The target is a STAS domain-containing protein from a Deltaproteobacteria bacterium.

Target sequence: MAANFRISTRKDADGIHLRLQGDFDGSSAYELLNVLKSRCRGISRVFIHTGRLRSVHPFGLGVFGSNLDFLKNRAVRVVYCGRHAAEISPGVRP

Starting antibody Fv, with VH and VL each numbered sequentially: VH: DVQLVESGGGLVQPGGSRKLSCSASGFTFSDDYMHWVRQAPEKGLEWVAYILPDSSYKYYADTVKGRFTISRDDPKNTLFLQMTSLRSEDTAMYYCVRESDGYDGEYFDFWGQGTTLTVSS VL: DIVMTQATSSVPVTPGESVSISCRSSKSLLDLLGEESLYWFLQRPGQSPQLLIYRASNRASGVPDRFSGSGSGTAFTLTISRLEAEDVGVYYCMQGVSFPYTFGAGTKLELK

Predicted complex (target, then binder):
Amino acid sequence: MAANFRISTRKDADGIHLRLQGDFDGSSAYELLNVLKSRCRGISRVFIHTGRLRSVHPFGLGVFGSNLDFLKNRAVRVVYCGRHAAEISPGVRP
Amino acid sequence: DVQLVESGGGLVQPGGSRKLSCSASGFTFSDDYMHWVRQAPEKGLEWVAYILPDSSYKYYADTVKGRFTISRDDPKNTLFLQMTSLRSEDTAMYYCVRESDGYDGEYFDFWGQGTTLTVSS
Amino acid sequence: DIVMTQATSSVPVTPGESVSISCRSSKSLLDLLGEESLYWFLQRPGQSPQLLIYRASNRASGVPDRFSGSGSGTAFTLTISRLEAEDVGVYYCMQGVSFPYTFGAGTKLELK
Repeated sequence: MAANFRISTRKDADGIHLRLQGDFDGSSAYELLNVLKSRCRGISRVFIHTGRLRSVHPFGLGVFGSNLDFLKNRAVRVVYCGRHAAEISPGVRP
Repeated sequence: DVQLVESGGGLVQPGGSRKLSCSASGFTFSDDYMHWVRQAPEKGLEWVAYILPDSSYKYYADTVKGRFTISRDDPKNTLFLQMTSLRSEDTAMYYCVRESDGYDGEYFDFWGQGTTLTVSS
Repeated sequence: DIVMTQATSSVPVTPGESVSISCRSSKSLLDLLGEESLYWFLQRPGQSPQLLIYRASNRASGVPDRFSGSGSGTAFTLTISRLEAEDVGVYYCMQGVSFPYTFGAGTKLELK
């Protein structure tokens, strides 16, 4: 249980920003996925801010990366920001 | 103790340029979101811009977009605001402001003392 | 931009009384995740603003319990019970739900 994990939000003209804080493990990854799936419907751009993460666990990366198929059917761009962005982002394809 | 100290203000002519600095101490500056907020007698408090750690994202108020550039030097614990094409409306006290990293989301928990910019012929 | 309105610009006060300061927003301050993004600041003479209340009703660290915040949606109130002389200054509300963050024009409390 990632009791110290929190997501906060704000918006600007560029889109919705989700700020991640605490430890990113399997339960944290499911929490983020749930927000993306249920709360960000109809949103064209989402920024995921990773700079406040204290740690990133391999299981959390696995859970997050394996459960993004629902985004393929949405017109949404997810942008990862901050020092953990490369770890959490699913990678770039040409 | 947390300290934020702004400098670089003063008198500037319209159309001129100025770079403000903010020296930070007493916290892990490289982890925090940093903001500029300004205060003018006729316009009150106005949010200006913010920048993420490692400069990975910046956002500006429409009133300054294209003229102002926020930046940071994390090894030196310093926040900057480069201002160009200055107008009389930019006259204000400029504050360096920390966005708290607290669990509770206490935004704008520390403000510097401010530095005054006066744009006048 | 979300407009923040503090209808009263100045309130003369006496130590010991209770005082309430109102703030209204042009749009709901409830964010996507159910948090009220309304903040109160005090600026004492000659000083920079100081955070008093975050997320509408939570006192910032070191803020006395005579300060309380309430409200939701578009209407918010800061209440100061048993006012002390050191509580004079200008009180600002701010919304943090949408950039640009915006502030009310301020309500000045001054001793009678």

All structures and binding changes here are computed predictions, not laboratory measurements.

Round 1. If VL p.Phe99Leu is made, would you expect a stronger or weaker binder?

Prediction: Stronger. Like phenylalanine, leucine rests against target Arg10 and Asp12 and keeps a backbone hydrogen bond to Lys11. Target His49 trades contact with VH Tyr33 for VH Tyr57, but nothing clearly explains the gain. This variant becomes the incumbent, the best design so far and the base for further mutations.

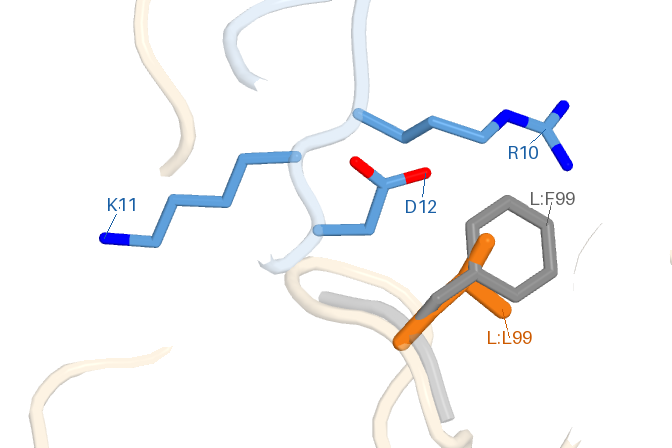
VL p.Phe99Leu, with the old side chain gray, the new one orange, and target Arg10, Lys11 and Asp12 blue. In every panel, a dashed line is a polar contact in that particular model; the text counts only contacts that most of the models share.

Round 2. Is binding preserved, improved or reduced following VH p.Tyr59Arg?

Prediction: Reduced. In CDR-H2, tyrosine lies against target Asp12 and hydrogen-bonds to the Ala13 backbone. Arginine instead forms salt bridges with target Asp12 and Asp14, while VH Tyr103 loses a backbone hydrogen bond to target Arg6. The new charge pairs apparently bring no net benefit, and the incumbent stays.

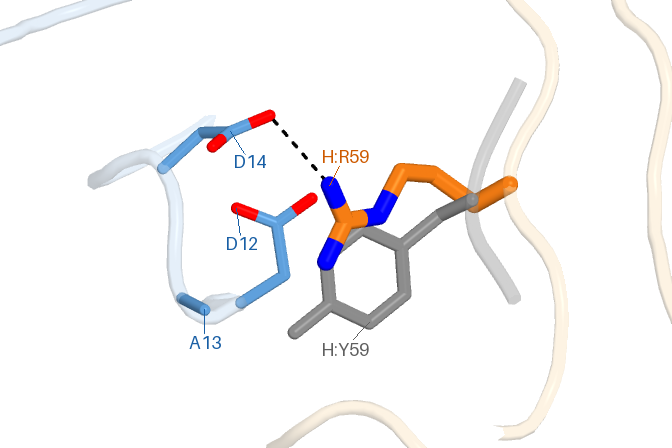
VH p.Tyr59Arg beside target Asp12, Ala13 and Asp14.

Round 3. Does VH p.Asp31Leu/p.Leu52Ser bind at least as well as the incumbent?

Prediction: No, it falls far short. VH Asp31 normally pairs with target Arg83, and VH Leu52 leans on target His49. The variant cannot be placed reliably. Losing the charge, the packing or both may be responsible.

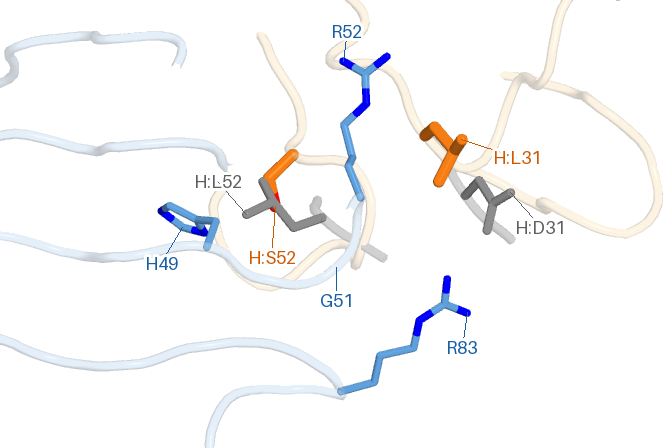
VH p.Asp31Leu/p.Leu52Ser with target His49, Gly51, Arg52 and Arg83.

Round 4. Which binds more tightly, VH p.Tyr57Gln/p.Tyr59Lys or the incumbent?

Prediction: The incumbent, by far. VH Tyr57 hydrogen-bonds to target Asp12, Asp14 and His17 and fits against His17, Phe47 and His49, a surface glutamine only grazes. The lysine pairs with both aspartates, but target Arg10 loses its bonds to VH Glu99 and VL Tyr101. Lost aromatic packing plausibly contributes, though neither mutation is isolated.

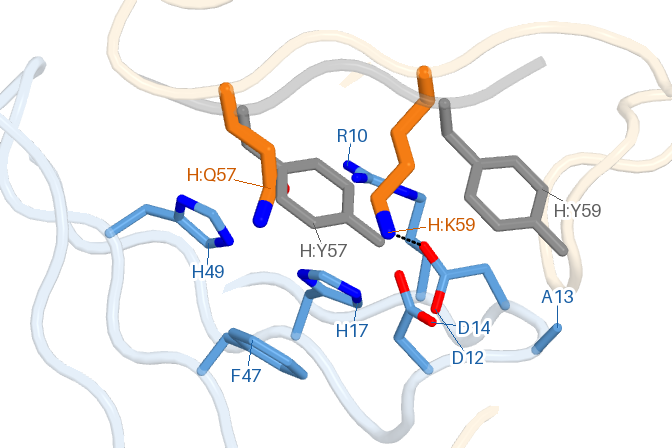
VH p.Tyr57Gln/p.Tyr59Lys among target Arg10, Asp12, Asp14, His17, Phe47 and His49.

Round 5. A quick check on VH p.Tyr59Asn with VL p.Leu32Asn/p.Gly96Trp: gain, loss or wash?

Prediction: A large loss. No dependable bound structure emerges. The mutations remove the tyrosine ring from target Asp12 and the leucine from target Thr9 and Arg39, and tryptophan may crowd target Arg10, which glycine only brushes. Any of these could matter.

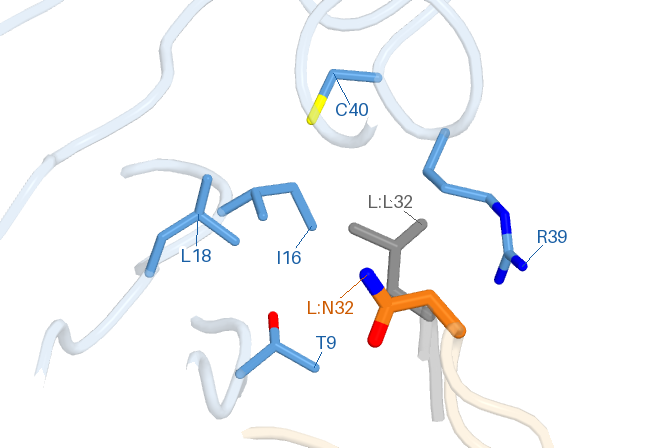
VL p.Leu32Asn, overlaid on the incumbent's pose, near target Thr9, Ile16, Leu18, Arg39 and Cys40.

Round 6. Would VH p.Tyr33His/p.His35Tyr/p.Glu99Tyr make a stronger or weaker binder?

Prediction: Much weaker. In the incumbent, target Arg10 and Arg19 lie against VH Tyr33 and form salt bridges with VH Glu99, while VH His35 scarcely reaches Arg10. Removing an acid from two arginines looks costly, but the variant's placement is uncertain and the blame cannot be divided.

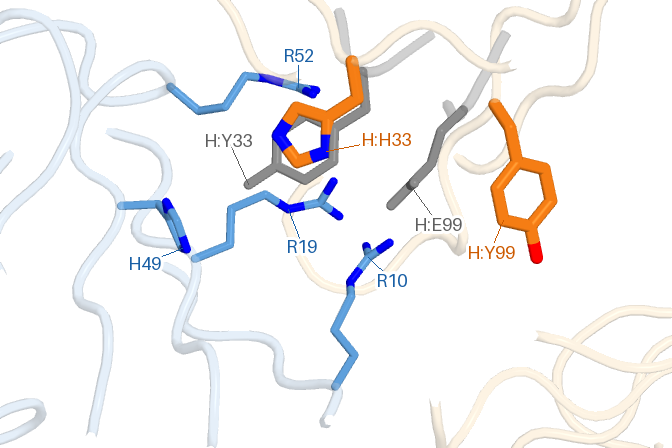
VH p.Tyr33His/p.Glu99Tyr, overlaid on the incumbent's pose, with target Arg10, Arg19, His49 and Arg52.

Round 7. Does VH p.Leu52Tyr with VL p.Tyr101Leu preserve, improve or reduce binding?

Prediction: Binding improves. VH Tyr52 keeps leucine's contact with target His49 and also reaches Arg19. VL Leu101 replaces a hydrogen bond to target Arg10 with packing, and the VL Gly96 backbone now bonds to that arginine. VH Asp54 also gains a salt bridge with target Arg83. Either mutation may drive the gain, and both are carried forward.

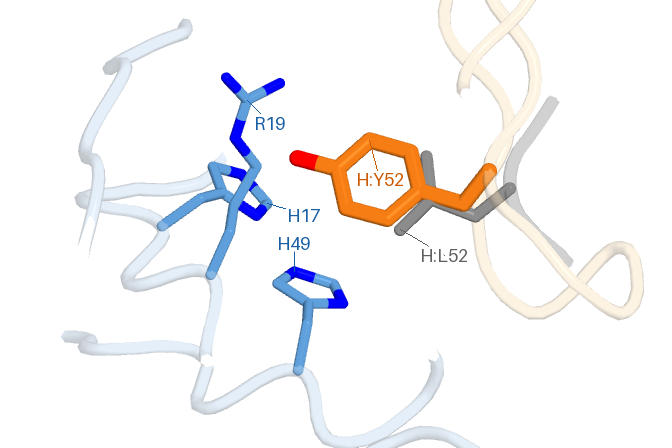
VH p.Leu52Tyr beside target His17, Arg19 and His49.

Round 8. With the incumbent as the bar, does VH p.Asp101Arg clear it?

Prediction: No, it misses widely. This CDR-H3 aspartate forms a salt bridge with target Arg19, hydrogen-bonds to Ser8 and sits against Arg52. The variant has no trustworthy pose, probably because it brings a positive charge into an already positive patch.

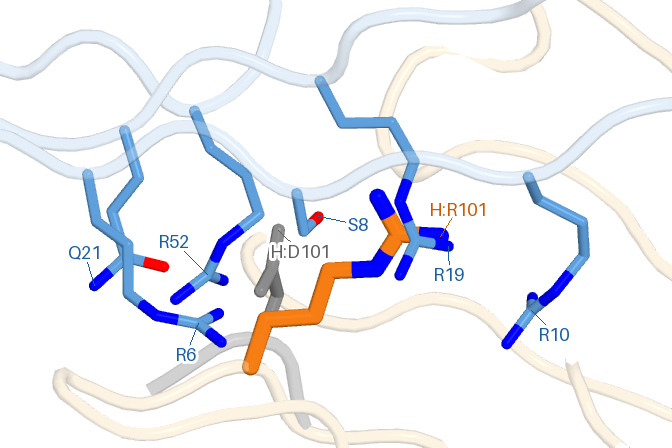
VH p.Asp101Arg, overlaid on the incumbent's pose, among target Arg6, Ser8, Arg10, Arg19, Gln21 and Arg52.

Round 9. Compare the present incumbent with its VH p.Tyr59Arg variant: which binds more tightly?

Prediction: Neither; they look equivalent. Arginine again exchanges tyrosine's packing and hydrogen bond for salt bridges with target Asp12 and Asp14. The same exchange is unfavorable in round 2, so its cost seems to depend on the surrounding design. Tyrosine stays.

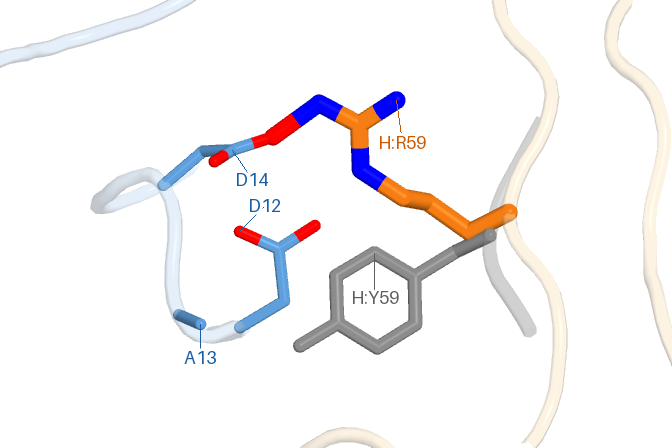
VH p.Tyr59Arg with target Asp12, Ala13 and Asp14.

Round 10. Is VH p.Tyr59Arg/p.Tyr103Asp a gain, a loss or a wash?

Prediction: A wash. The arginine makes the same salt bridges, while VH position 103 gives up contact with target Asn4 for a backbone hydrogen bond to target Arg6. Set beside round 9, the aspartate appears to add little. Neither mutation is adopted here.

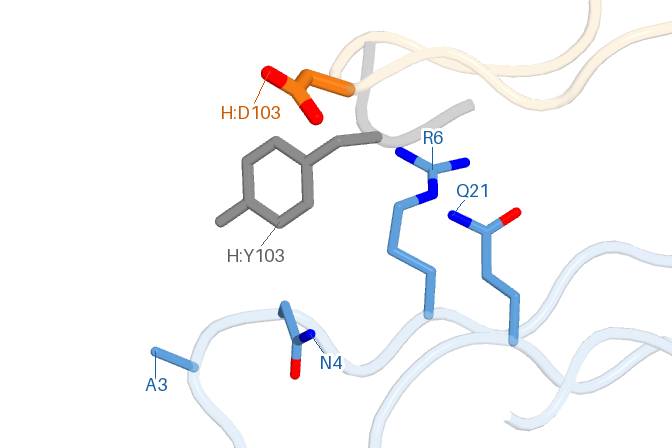
VH p.Tyr103Asp near target Ala3, Asn4, Arg6 and Gln21.

Round 11. Given VH p.Tyr33Leu/p.Tyr103Arg with VL p.Leu33Ile, would you call the binder stronger or weaker?

Prediction: Neither; it is comparable. VH Leu33 holds on to target Arg19 but not Arg52, and VH Arg103 leaves target Asn4 and just skims Arg6. VL Ile33 retains target Ile7 and Thr9 but drops Ser8 and Val35. These thinner contacts seem tolerated, and the incumbent stands.

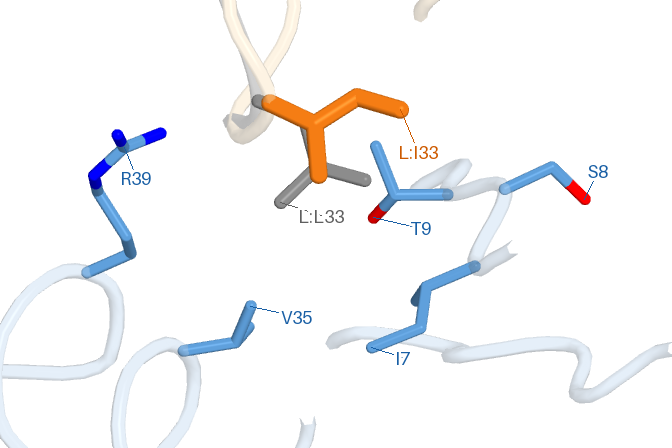
VL p.Leu33Ile with target Ile7, Ser8, Thr9, Val35 and Arg39.

Round 12. After VH p.Tyr57Asn/p.Tyr103Thr with VL p.Gly96Leu, is binding preserved, improved or reduced?

Prediction: Reduced. VH Asn57 loses tyrosine's hydrogen bonds to target Asp12, Asp14 and His17 and hardly reaches His49. VH Thr103 bonds to target Arg6 through backbone, and VL Leu96 keeps the backbone bond to target Arg10. VH Asp32 also loses its salt bridge with target Arg52. As in round 4, the missing VH Tyr57 ring is a likely but unproven cause.

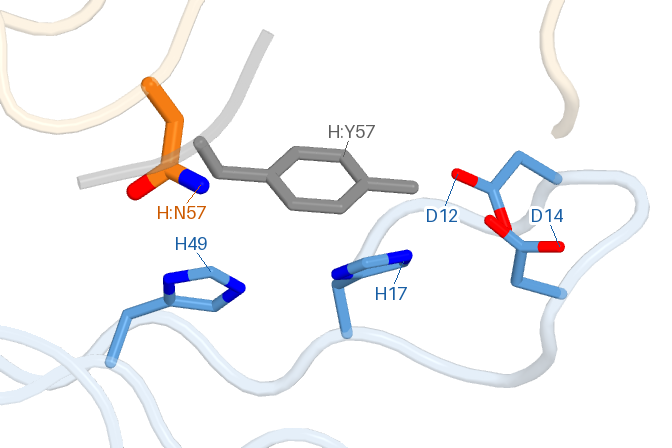
VH p.Tyr57Asn beside target Asp12, Asp14, His17 and His49.

Round 13. Is VH p.Tyr50Asp/p.Asp101Glu/p.Tyr103Asp at least a match for the incumbent?

Prediction: Yes, and it surpasses it. VH Glu101 preserves aspartate's links to target Ser8, Arg19 and Arg52, and its longer side chain lies along Gln21. VH Asp50 replaces a marginal contact with no steady one, and VH Asp103 leaves target Asn4 for a faint touch on Arg6.

Nearby, VH Tyr52 and Gly102 gain hydrogen bonds to target Arg19 and Gln21, respectively. Target Arg6 now pairs with VH Glu106 and no longer sits close to the like-charged VL Arg55. Extra negative charge may suit this basic surface, but no single mutation can be credited. All three are carried forward.

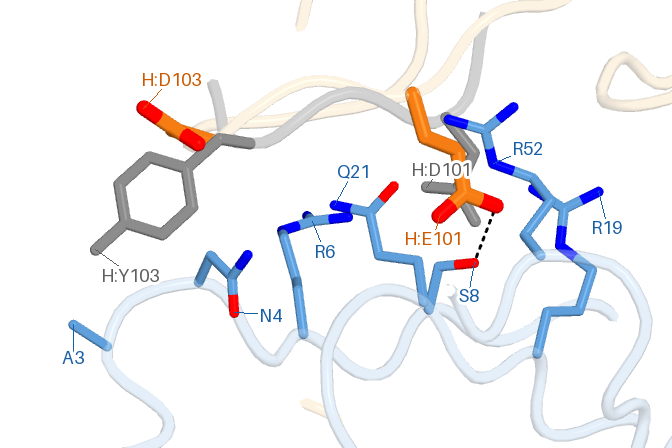
VH p.Asp101Glu/p.Tyr103Asp among target Asn4, Arg6, Ser8, Arg19, Gln21 and Arg52.

Round 14. Which holds the target more tightly, the incumbent or VH p.Ser56Glu?

Prediction: The incumbent. Serine sits at the fringe of target His49 and Gly82. Glutamate adds a hydrogen bond to the Gly82 backbone, but VH Gly102 loses its bond to target Gln21. That trade does not clearly explain the decline.

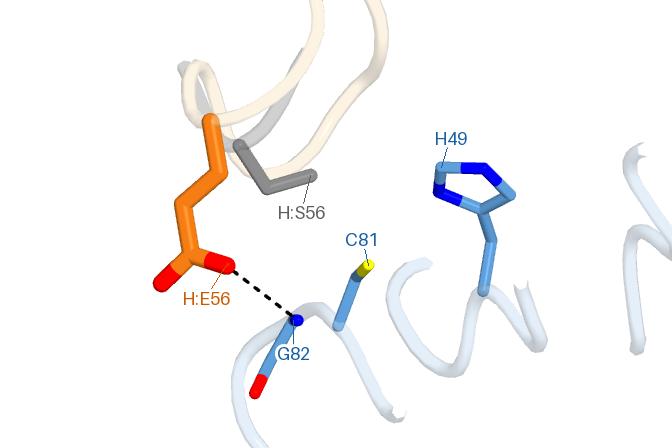
VH p.Ser56Glu near target His49, Cys81 and Gly82.

Round 15. What about VL p.Gly34Thr: gain, loss or wash?

Prediction: A wash. Both residues make only glancing contact with target Arg39. VL Ser98 gains contact with target Lys11, while VL Asp31 and Leu33 lose theirs with target Thr9 and Ser8, respectively. These shifts may offset one another, and glycine stays.

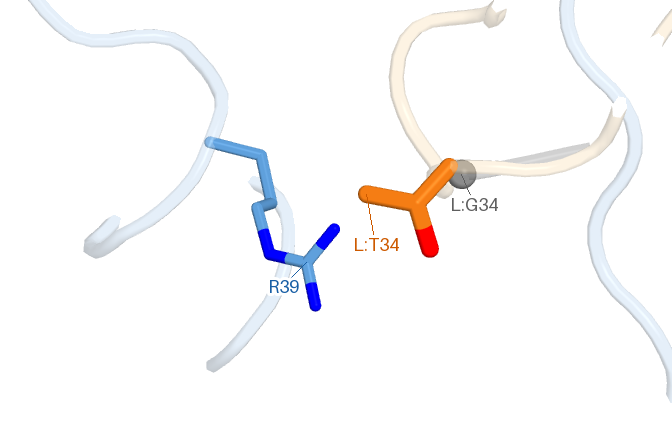
VL p.Gly34Thr beside target Arg39.

The best design overall comes from round 13 and is predicted to bind far better than the start. It carries VH p.Tyr50Asp/p.Leu52Tyr/p.Asp101Glu/p.Tyr103Asp and VL p.Phe99Leu/p.Tyr101Leu.

Final sequence: VH: DVQLVESGGGLVQPGGSRKLSCSASGFTFSDDYMHWVRQAPEKGLEWVADIYPDSSYKYYADTVKGRFTISRDDPKNTLFLQMTSLRSEDTAMYYCVRESEGDDGEYFDFWGQGTTLTVSS VL: DIVMTQATSSVPVTPGESVSISCRSSKSLLDLLGEESLYWFLQRPGQSPQLLIYRASNRASGVPDRFSGSGSGTAFTLTISRLEAEDVGVYYCMQGVSLPLTFGAGTKLELK

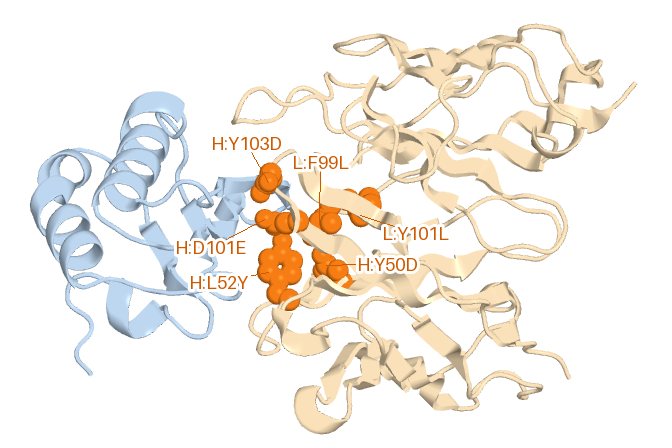
The whole final complex, with the target pale blue, the binder pale orange and side chains that differ from the start as orange spheres.

Against this target, the predictions favor well-placed acids facing its arginines: VH Glu99 at Arg10 and Arg19, VH Glu101 at Arg19, VH Glu106 at Arg6, VH Asp32 at Arg52, and VH Asp31 and Asp54 at Arg83. They favor tyrosines, which can both pack and hydrogen-bond, at VH positions 52 and 57, over target His17, Arg19 and His49. Leucines at VL positions 32, 33, 99 and 101 suit the target strand from Ile7 to Asp12, supported by CDR-L3 backbone hydrogen bonds. VH position 103 and VL position 34 appear permissive.

The predictions argue against a positive charge at VH position 101 and, less certainly because the mutations come in groups, against removing VH Asp31, Glu99 or Tyr57. New polar contacts are not enough on their own: arginine at VH position 59 and glutamate at VH position 56 both make them, and neither improves predicted binding.